The target is Peptidase E from Bacteroidota: MKKSFLLGFILLLVFQANAHKFYTSITDINYNSNSNSLEIIMKFFIDDFELAIKEKYNQPISLSLDESDSLVEAYLDSGFKIFSKKKEYKSTYIGKEADKDYLWVYIEILNFKPKEENYIENKLLTEVFEDQTHQINFDFNSSMKTFTLSKGSPKAYLDIN

The starting design was a 77-residue minibinder: SLEEIIEKLPESAQEKVRELFSVFKIHGVSEEKFEEILLELLEENNGNIQGLLSSLSKALIPLFRAKREEKEKEEAA

Predicted structure:
């Protein structure tokens, strides 16, 4: 096999491994007034999330093989936070689902205090991807608000008005 | 059919709805049942696509909770 043909084949493999066009996650936050909780579903690219865990914990994992809830939970806790004024709410990791190219994650926050000054901080993946963004869709009693977090702007208020 | 309903949505929403259906299916929701959910939420949101997608995501929540509860029962047994 000629060296230039092998190089072309290798380049094709690299392009397939990086087929997604954007470094974006989607986070849906829903206020449940019956339980006074935030119900949070996140969508990530699996490969991006795996790279972040490998870089932070020096432990490669395969989320397509449904490995390790504990590393996913630890990583989420390190970079995804919601605060009431000065105090961070306790997040409860419920589970994950790996499907095709995506990782879906479900988190819950109990005892949410909507009348206090609440804010979200999301730094996930920004340590490995400079252009990472997080689209946040906040549903509070059918009042929908959308905003975007980035490495340069990782915080936003959860405005209920 | 489900595909016929999806094809009537704006192109920007079609892929997202297919992604959500795939997750519902992993949790044991049939295509027929997902079609019922999708039609109901389309009607409730009256053409608001962002509202539709948010409502579909919310509908995943009880499925994730049920999976967690079943996993906890198996670990306790």
């Amino acid at each position: 096999m000629k060296k230039s043909f092998l190089l072309g084949f290798i380049l094709l493999l690299v392009f397939q491994a990086n087929a997604h066009k954007f470094y974006t996650s989607i986070t849906d936050i829903n206020y449940n007034s019956n339980s006074n909780s935030l119900e949070i579903i996140m969508k990530f690219f699996i490969d991006d999330f795996e790279l972040a865990i490998k870089e932070k914990y020096n432990q490669p994992i395969s989320l397509s093989l449904d490995e390790s809830d504990s590393l996913v939970e630890a990583y989420l806790d390190s970079g995804f936070k919601i605060f009431s004024k000065k105090k961070e709410y306790k997040s409860t990791y419920i589970g994950k689902e790996a499907d095709k190219d995506y990782l879906w994650v479900y988190i819950e926050i109990l005892n949410f205090k909507p009348k206090e000054e609440n804010y979200i901080e999301n730094k996930l993946l920004t340590e490995v991807f400079e252009d990472q963004t997080h689209q946040i869709n906040f549903d509070f009693n059918s009042s929908m608000k959308t905003f975007t977090l980035s490495k340069g702007s990782p915080k936003a208020y959860l405005d209920i008005n | 059919s489900l595909e016929e309903i999806i094809e009537k949505l704006p192109e920007s929403a079609q892929e997202k709805v297919r992604e959500l259906f795939s997750v519902f299916k992993i949790h044991g929701v049939s295509e027929e049942k997902f079609e019922e959910i999708l039609l109901e939420l389309l009607e409730e949101n009256n053409g608001n696509i962002q509202g539709l997608l948010s409502s579909l995501s919310k509908a995943l929540i009880p499925l994730f909770r049920a999976k967690r509860e079943e996993k906890e029962k198996e670990e306790a047994a």

All structures and binding changes described here were predicted by computer, not measured in the lab.

## Mutant 1: F64K

F64K was expected to reduce affinity sharply. On binder helix 4, Phe64 had rested against the target's Gly95, Lys96, Glu97 and Tyr106. With lysine there, the binder could not be placed reliably, leaving no new contacts to explain the drop. The starting design remained the reference, the best design so far and the basis for the next mutant.

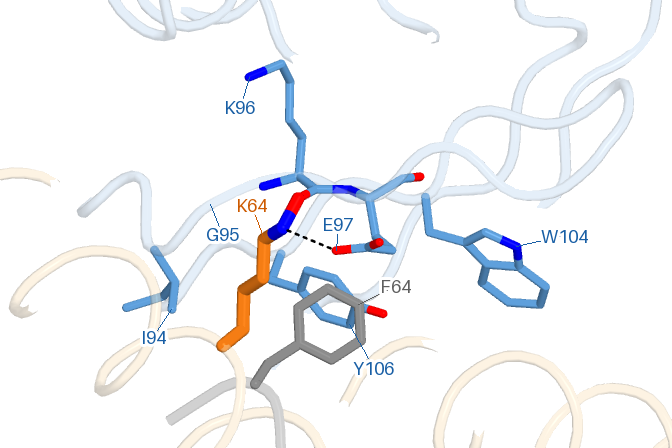
F64K, with the old side chain in gray, the new one in orange and target residues, including Glu97 and Tyr106, in blue. Each close-up shows one of several predicted models, with close polar atoms joined by dashes; only those that persist from model to model count as bonds in the text.

## Mutant 2: I61K+F64W

Predicted binding was much weaker with I61K+F64W, and the pair was dropped. The binder's Ile61, a turn away from Phe64, had touched the target's Glu39 and Tyr106. The mutant had no dependable pose, so a partly buried charge at 61 and an oversized ring at 64 were both possible causes.

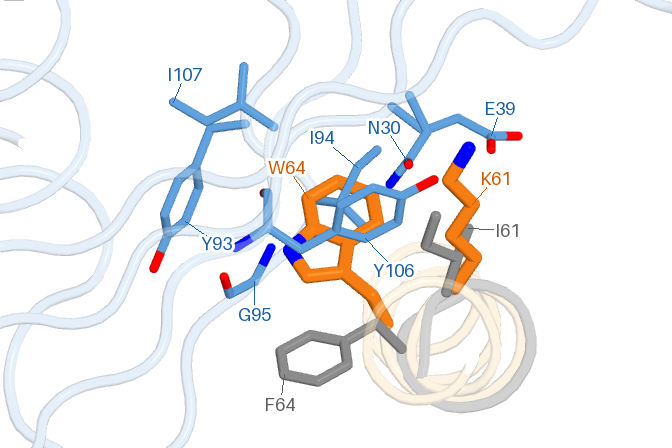
I61K+F64W laid onto the reference pose, near the target's Glu39, Ile94 and Tyr106.

## Mutant 3: K16R

The modelled interface improved with K16R, which became the reference. Lys16, on binder helix 2, had made no consistent contact. Arginine lay against the target's Ile26 and Trp104 and formed a salt bridge with Asp28. Its broad, flat charged group probably suited this mix of acidic and hydrophobic surface, despite the positive charge of the target's nearby Lys43.

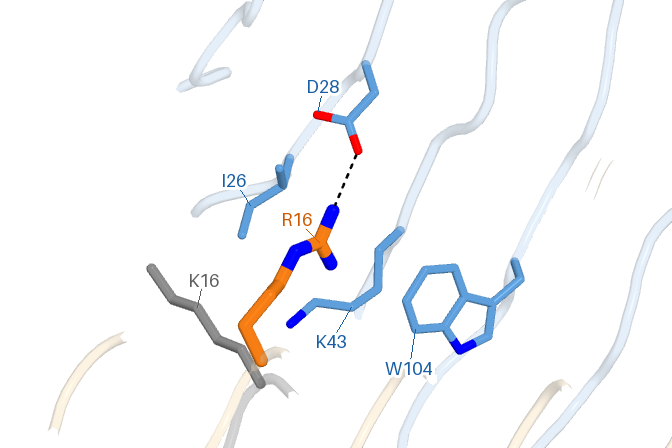
K16R beside the target's Ile26, Asp28, Lys43 and Trp104.

## Mutant 4: E19D+K58Y

E19D+K58Y left predicted binding about the same and was not kept. On binder helix 2, the shorter Asp19 preserved the salt bridge to the target's Lys43 and touched Tyr102. On helix 4, Tyr58 gave up lysine's salt bridge to the target's Asp139, but spread over Asp28, Ile29, Asn30 and Asp139 and hydrogen-bonded to the Ile29 backbone. Gains and losses may have cancelled.

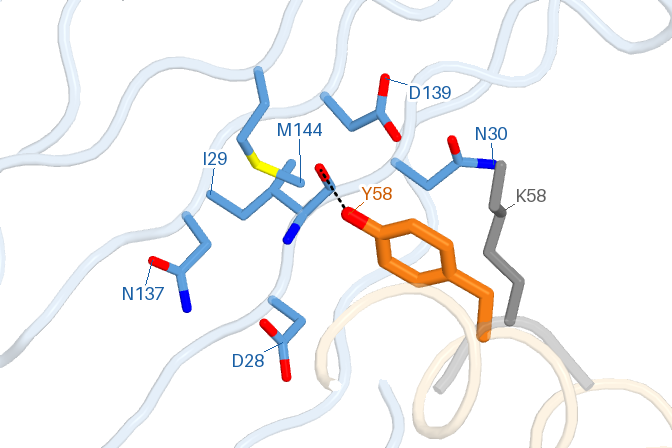
K58Y near the target's Asp28, Ile29, Asn30 and Asp139.

## Mutant 5: E19D+P62Q+F64K

E19D+P62Q+F64K was expected to enhance affinity, and all three mutations entered the reference. The binder's Asp19 held on to the target's Lys43 and touched Trp104. Gln62 hydrogen-bonded to the target's Glu39, where proline had made no lasting contact. Lys64 stayed against the target's Tyr106 and added a salt bridge to Glu97.

No single mutation could be credited. Still, F64K alone had been predicted to hurt the starting design badly, so its effect apparently depended on the surrounding sequence.

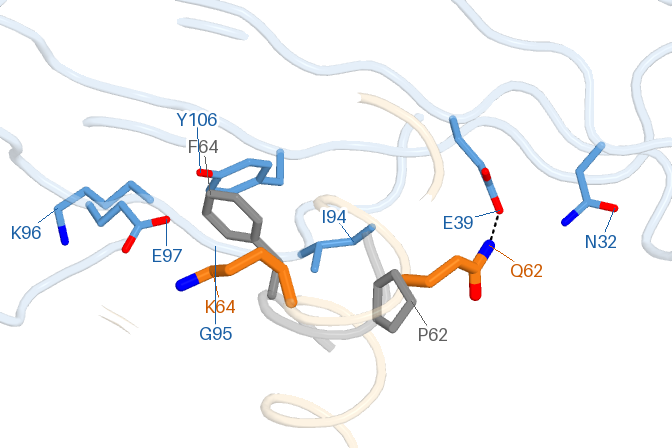
P62Q+F64K with the target's Glu39, Glu97 and Tyr106.

## Mutant 6: D19G

The modelled interface deteriorated greatly with D19G, which was discarded. Glycine lost the salt bridge to the target's Lys43 and only grazed Asp99 and Trp104. The binder's Arg16 and Val23 also lost some packing. The missing charge pair was a likely cause, perhaps compounded by glycine's tendency to loosen helices.

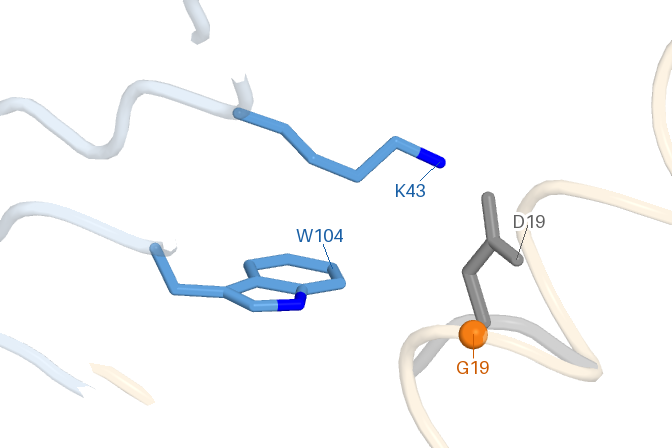
D19G beside the target's Lys43 and Trp104.

## Mutant 7: D19E+Q62A+K64A

D19E+Q62A+K64A was expected neither to help nor to hurt much, so the reference stood. The binder's Glu19 still paired with the target's Lys43, while the alanines gave up the hydrogen bond to the target's Glu39 and the salt bridge to Glu97. The binder's Lys67 and Lys71 regained salt bridges to the target's Glu97 and Asp69, respectively, which may have compensated.

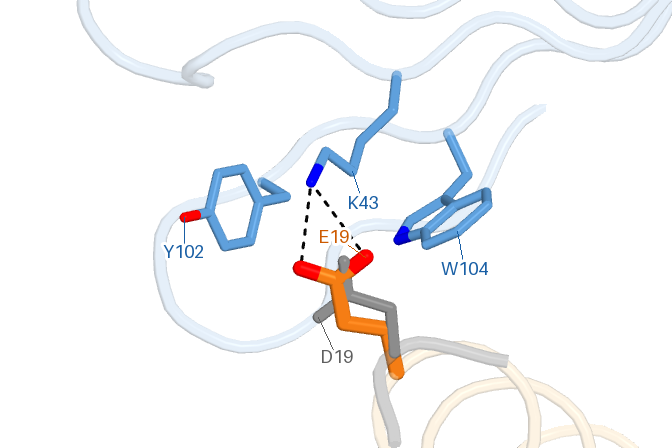
D19E with the target's Lys43, Tyr102 and Trp104.

## Mutant 8: S22Y+Q62Y

With S22Y+Q62Y, predicted binding was far weaker, and neither mutation was retained. The binder's Ser22 (helix 2) and Gln62 had hydrogen-bonded to the target's Asp99 and Glu39, respectively. A bulky ring may not have fitted at one or both sites, but no trustworthy pose emerged to show it.

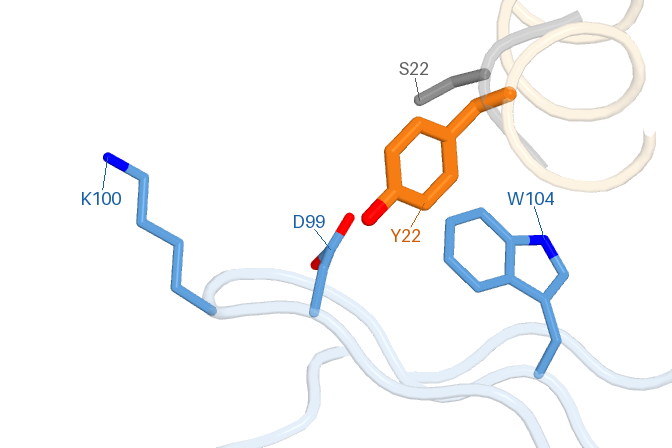
S22Y near the target's Asp99, Lys100 and Trp104.

## Mutant 9: S22T+V23S+I61K

S22T+V23S+I61K was expected to hurt badly and was set aside. In the reference, the binder's Ser22 bonded to the target's Asp99, and its neighbour Val23 covered the target's Asp99 and Trp104. Binder Ile61 sat in a largely hydrophobic target patch including Ile40, Ile41, Ile94 and Tyr106. As with mutant 2, the new pose was uncertain. That cast suspicion on the shared I61K, though it was never tested alone.

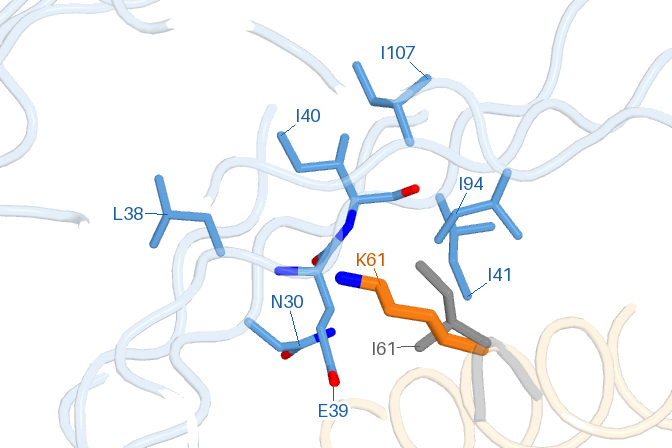
I61K laid onto the reference pose, among the target's Glu39, Ile40, Ile41 and Ile94.

## Mutant 10: R16V

R16V made predicted binding much weaker, so arginine stayed. Short, uncharged valine lost the salt bridge to the target's Asp28 and the packing against its Ile26 and Trp104. Since lysine had also failed to hold a contact here, arginine's reach and shape probably mattered beyond its charge.

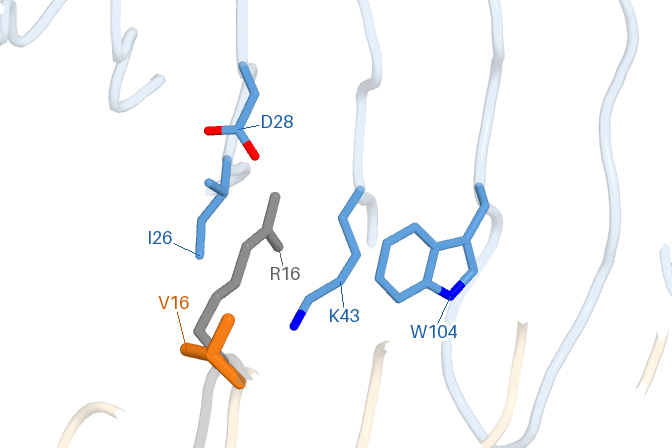
R16V with the target's Ile26, Asp28, Lys43 and Trp104.

## Mutant 11: D19L+I26Y

The modelled interface deteriorated steeply with D19L+I26Y, leaving the reference unchanged. The binder's Leu19 touched the target's Glu97 and Trp104 but could not pair with Lys43. Further along binder helix 2, Ile26 had leaned on the target's Asp99, whereas tyrosine found no stable partner. Binder Ser22 also lost its hydrogen bond. Either mutation could have been responsible.

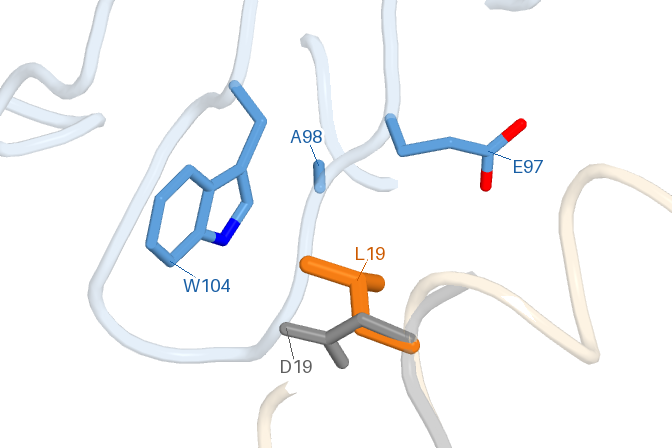
D19L, with the old binder laid onto the new pose, near the target's Glu97, Ala98 and Trp104.

## Mutant 12: D19P

D19P was expected to reduce affinity and was rejected. Proline contacted the target's Tyr102 and Trp104 but offered no charge to Lys43, and it may have strained the helix. Its remaining packing might explain why the predicted loss was smaller than with glycine.

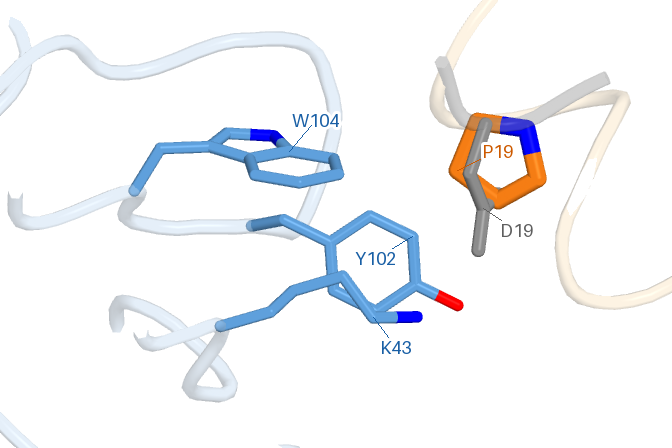
D19P beside the target's Lys43, Tyr102 and Trp104.

## Mutant 13: H27L+K58E

Predicted binding was far weaker for H27L+K58E, which was not carried forward. On binder helix 2, Leu27 still touched the target's Glu97 but lacked histidine's hydrogen bond to it. Binder Glu58 lost the salt bridge to the target's Asp139 and, although it hydrogen-bonded to Asn32, sat close to the acidic Glu39. Both charge repulsion and the lost bonds could have contributed.

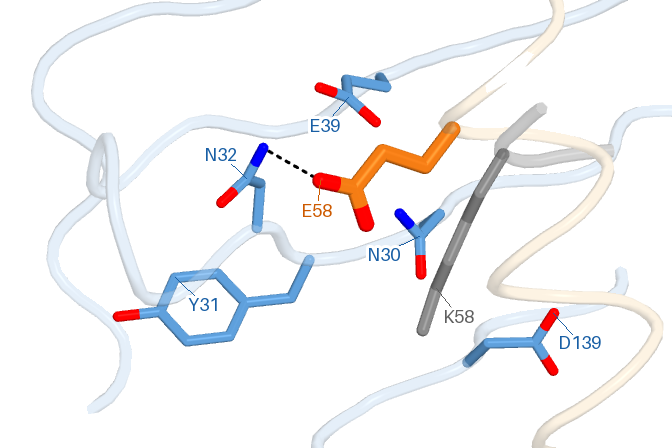
K58E among the target's Asn30, Asn32, Glu39 and Asp139.

## Mutant 14: Q50P

Q50P made little difference to predicted binding, and the reference was kept. At this position on binder helix 4, proline rested on the target's Met144 as glutamine had, suggesting that the amide added little.

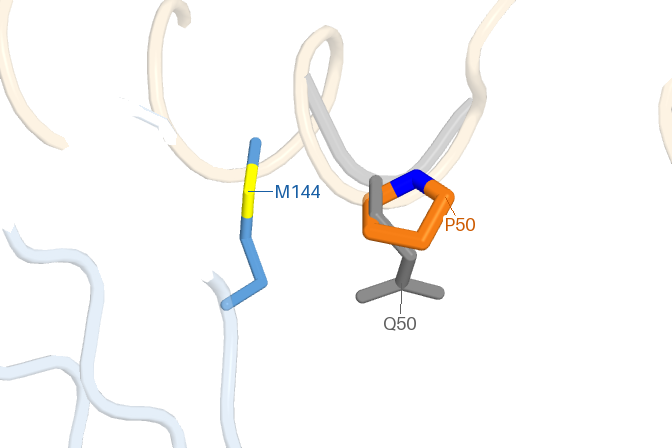
Q50P next to the target's Met144.

## Mutant 15: I26K+I61F

I26K+I61F was expected to help and became the reference. The binder's Lys26 exchanged isoleucine's contact with the target's Asp99 for a salt bridge to Glu97 and a hydrogen bond to the Ala98 backbone. Binder Phe61 kept the partners of Ile61 and also reached the target's Ile107 and Glu108. A positive charge by an acidic strand and a larger ring on a hydrophobic patch were both plausible gains, but their effects were not separated.

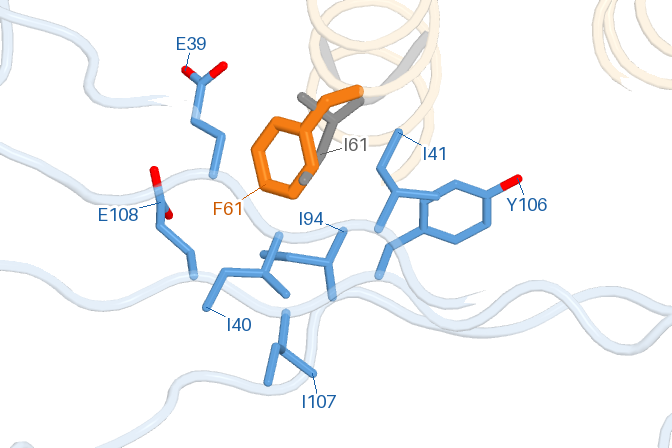
I61F against the target's Ile40, Ile41, Ile94, Tyr106, Ile107 and Glu108.

## Mutant 16: I5V+K64A

Predicted affinity held roughly steady with I5V+K64A, which was not adopted. Position 5, on binder helix 1, had no regular target contact before or after. Ala64 still touched the target's Tyr106, but binder positions 64 and 26 both lost their salt bridges to the target's Glu97, suggesting that these were dispensable here.

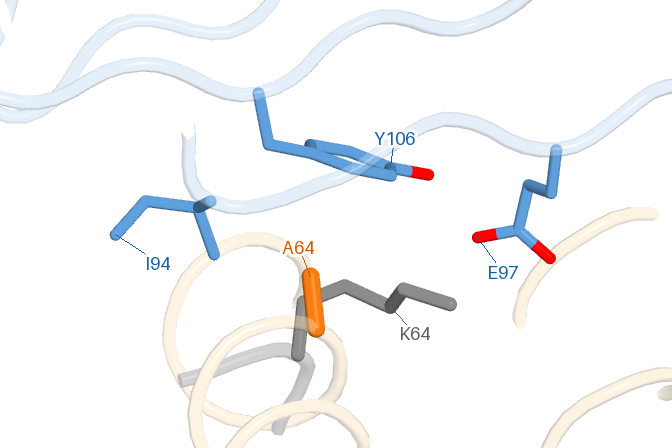
K64A near the target's Ile94, Glu97 and Tyr106.

## What this target wants

The best design was mutant 15, carrying K16R+E19D+I26K+I61F+P62Q+F64K, and its predicted binding was much stronger than the starting design's.

Its sequence was: SLEEIIEKLPESAQERVRDLFSVFKKHGVSEEKFEEILLELLEENNGNIQGLLSSLSKALFQLKRAKREEKEKEEAA

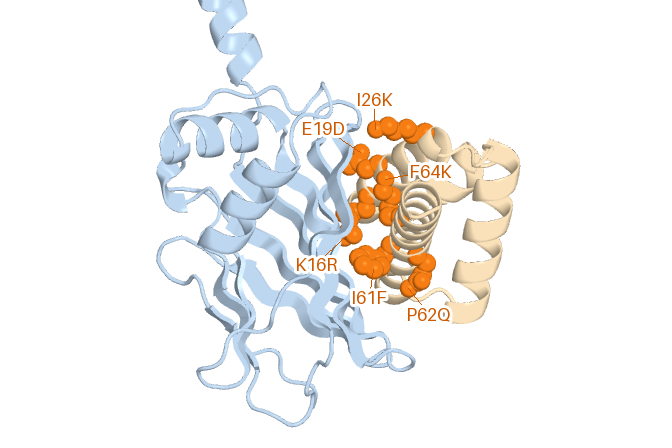
The final complex, with the target in pale blue, the binder in pale orange and side chains that differ from the start as orange spheres.

The predictions favored a binder that laid helices 2 and 4 across the target's strands. The clearest preferences were on helix 2: arginine at 16 to reach the target's Asp28, and aspartate or glutamate at 19 to pair with its Lys43.

In the best model, the binder's Leu20, Val23 and Leu60 covered the target's Trp104, while a large hydrophobic residue at 61 met the patch around the target's Ile41, Ile94 and Tyr106. Binder Ser22, Lys26, His27, Lys58 and Arg65 offered hydrogen bonds or positive charges to the target's acidic residues, though none was tested alone. Positions 50, 62 and 64 were more tolerant, the last two only in some combinations.

The predictions argued against valine at 16 and against removing the acid at 19. Less certainly, since these mutations came with others, they also disfavored lysine at 61, glutamate at 58, and tyrosine at 22, 26 or 62.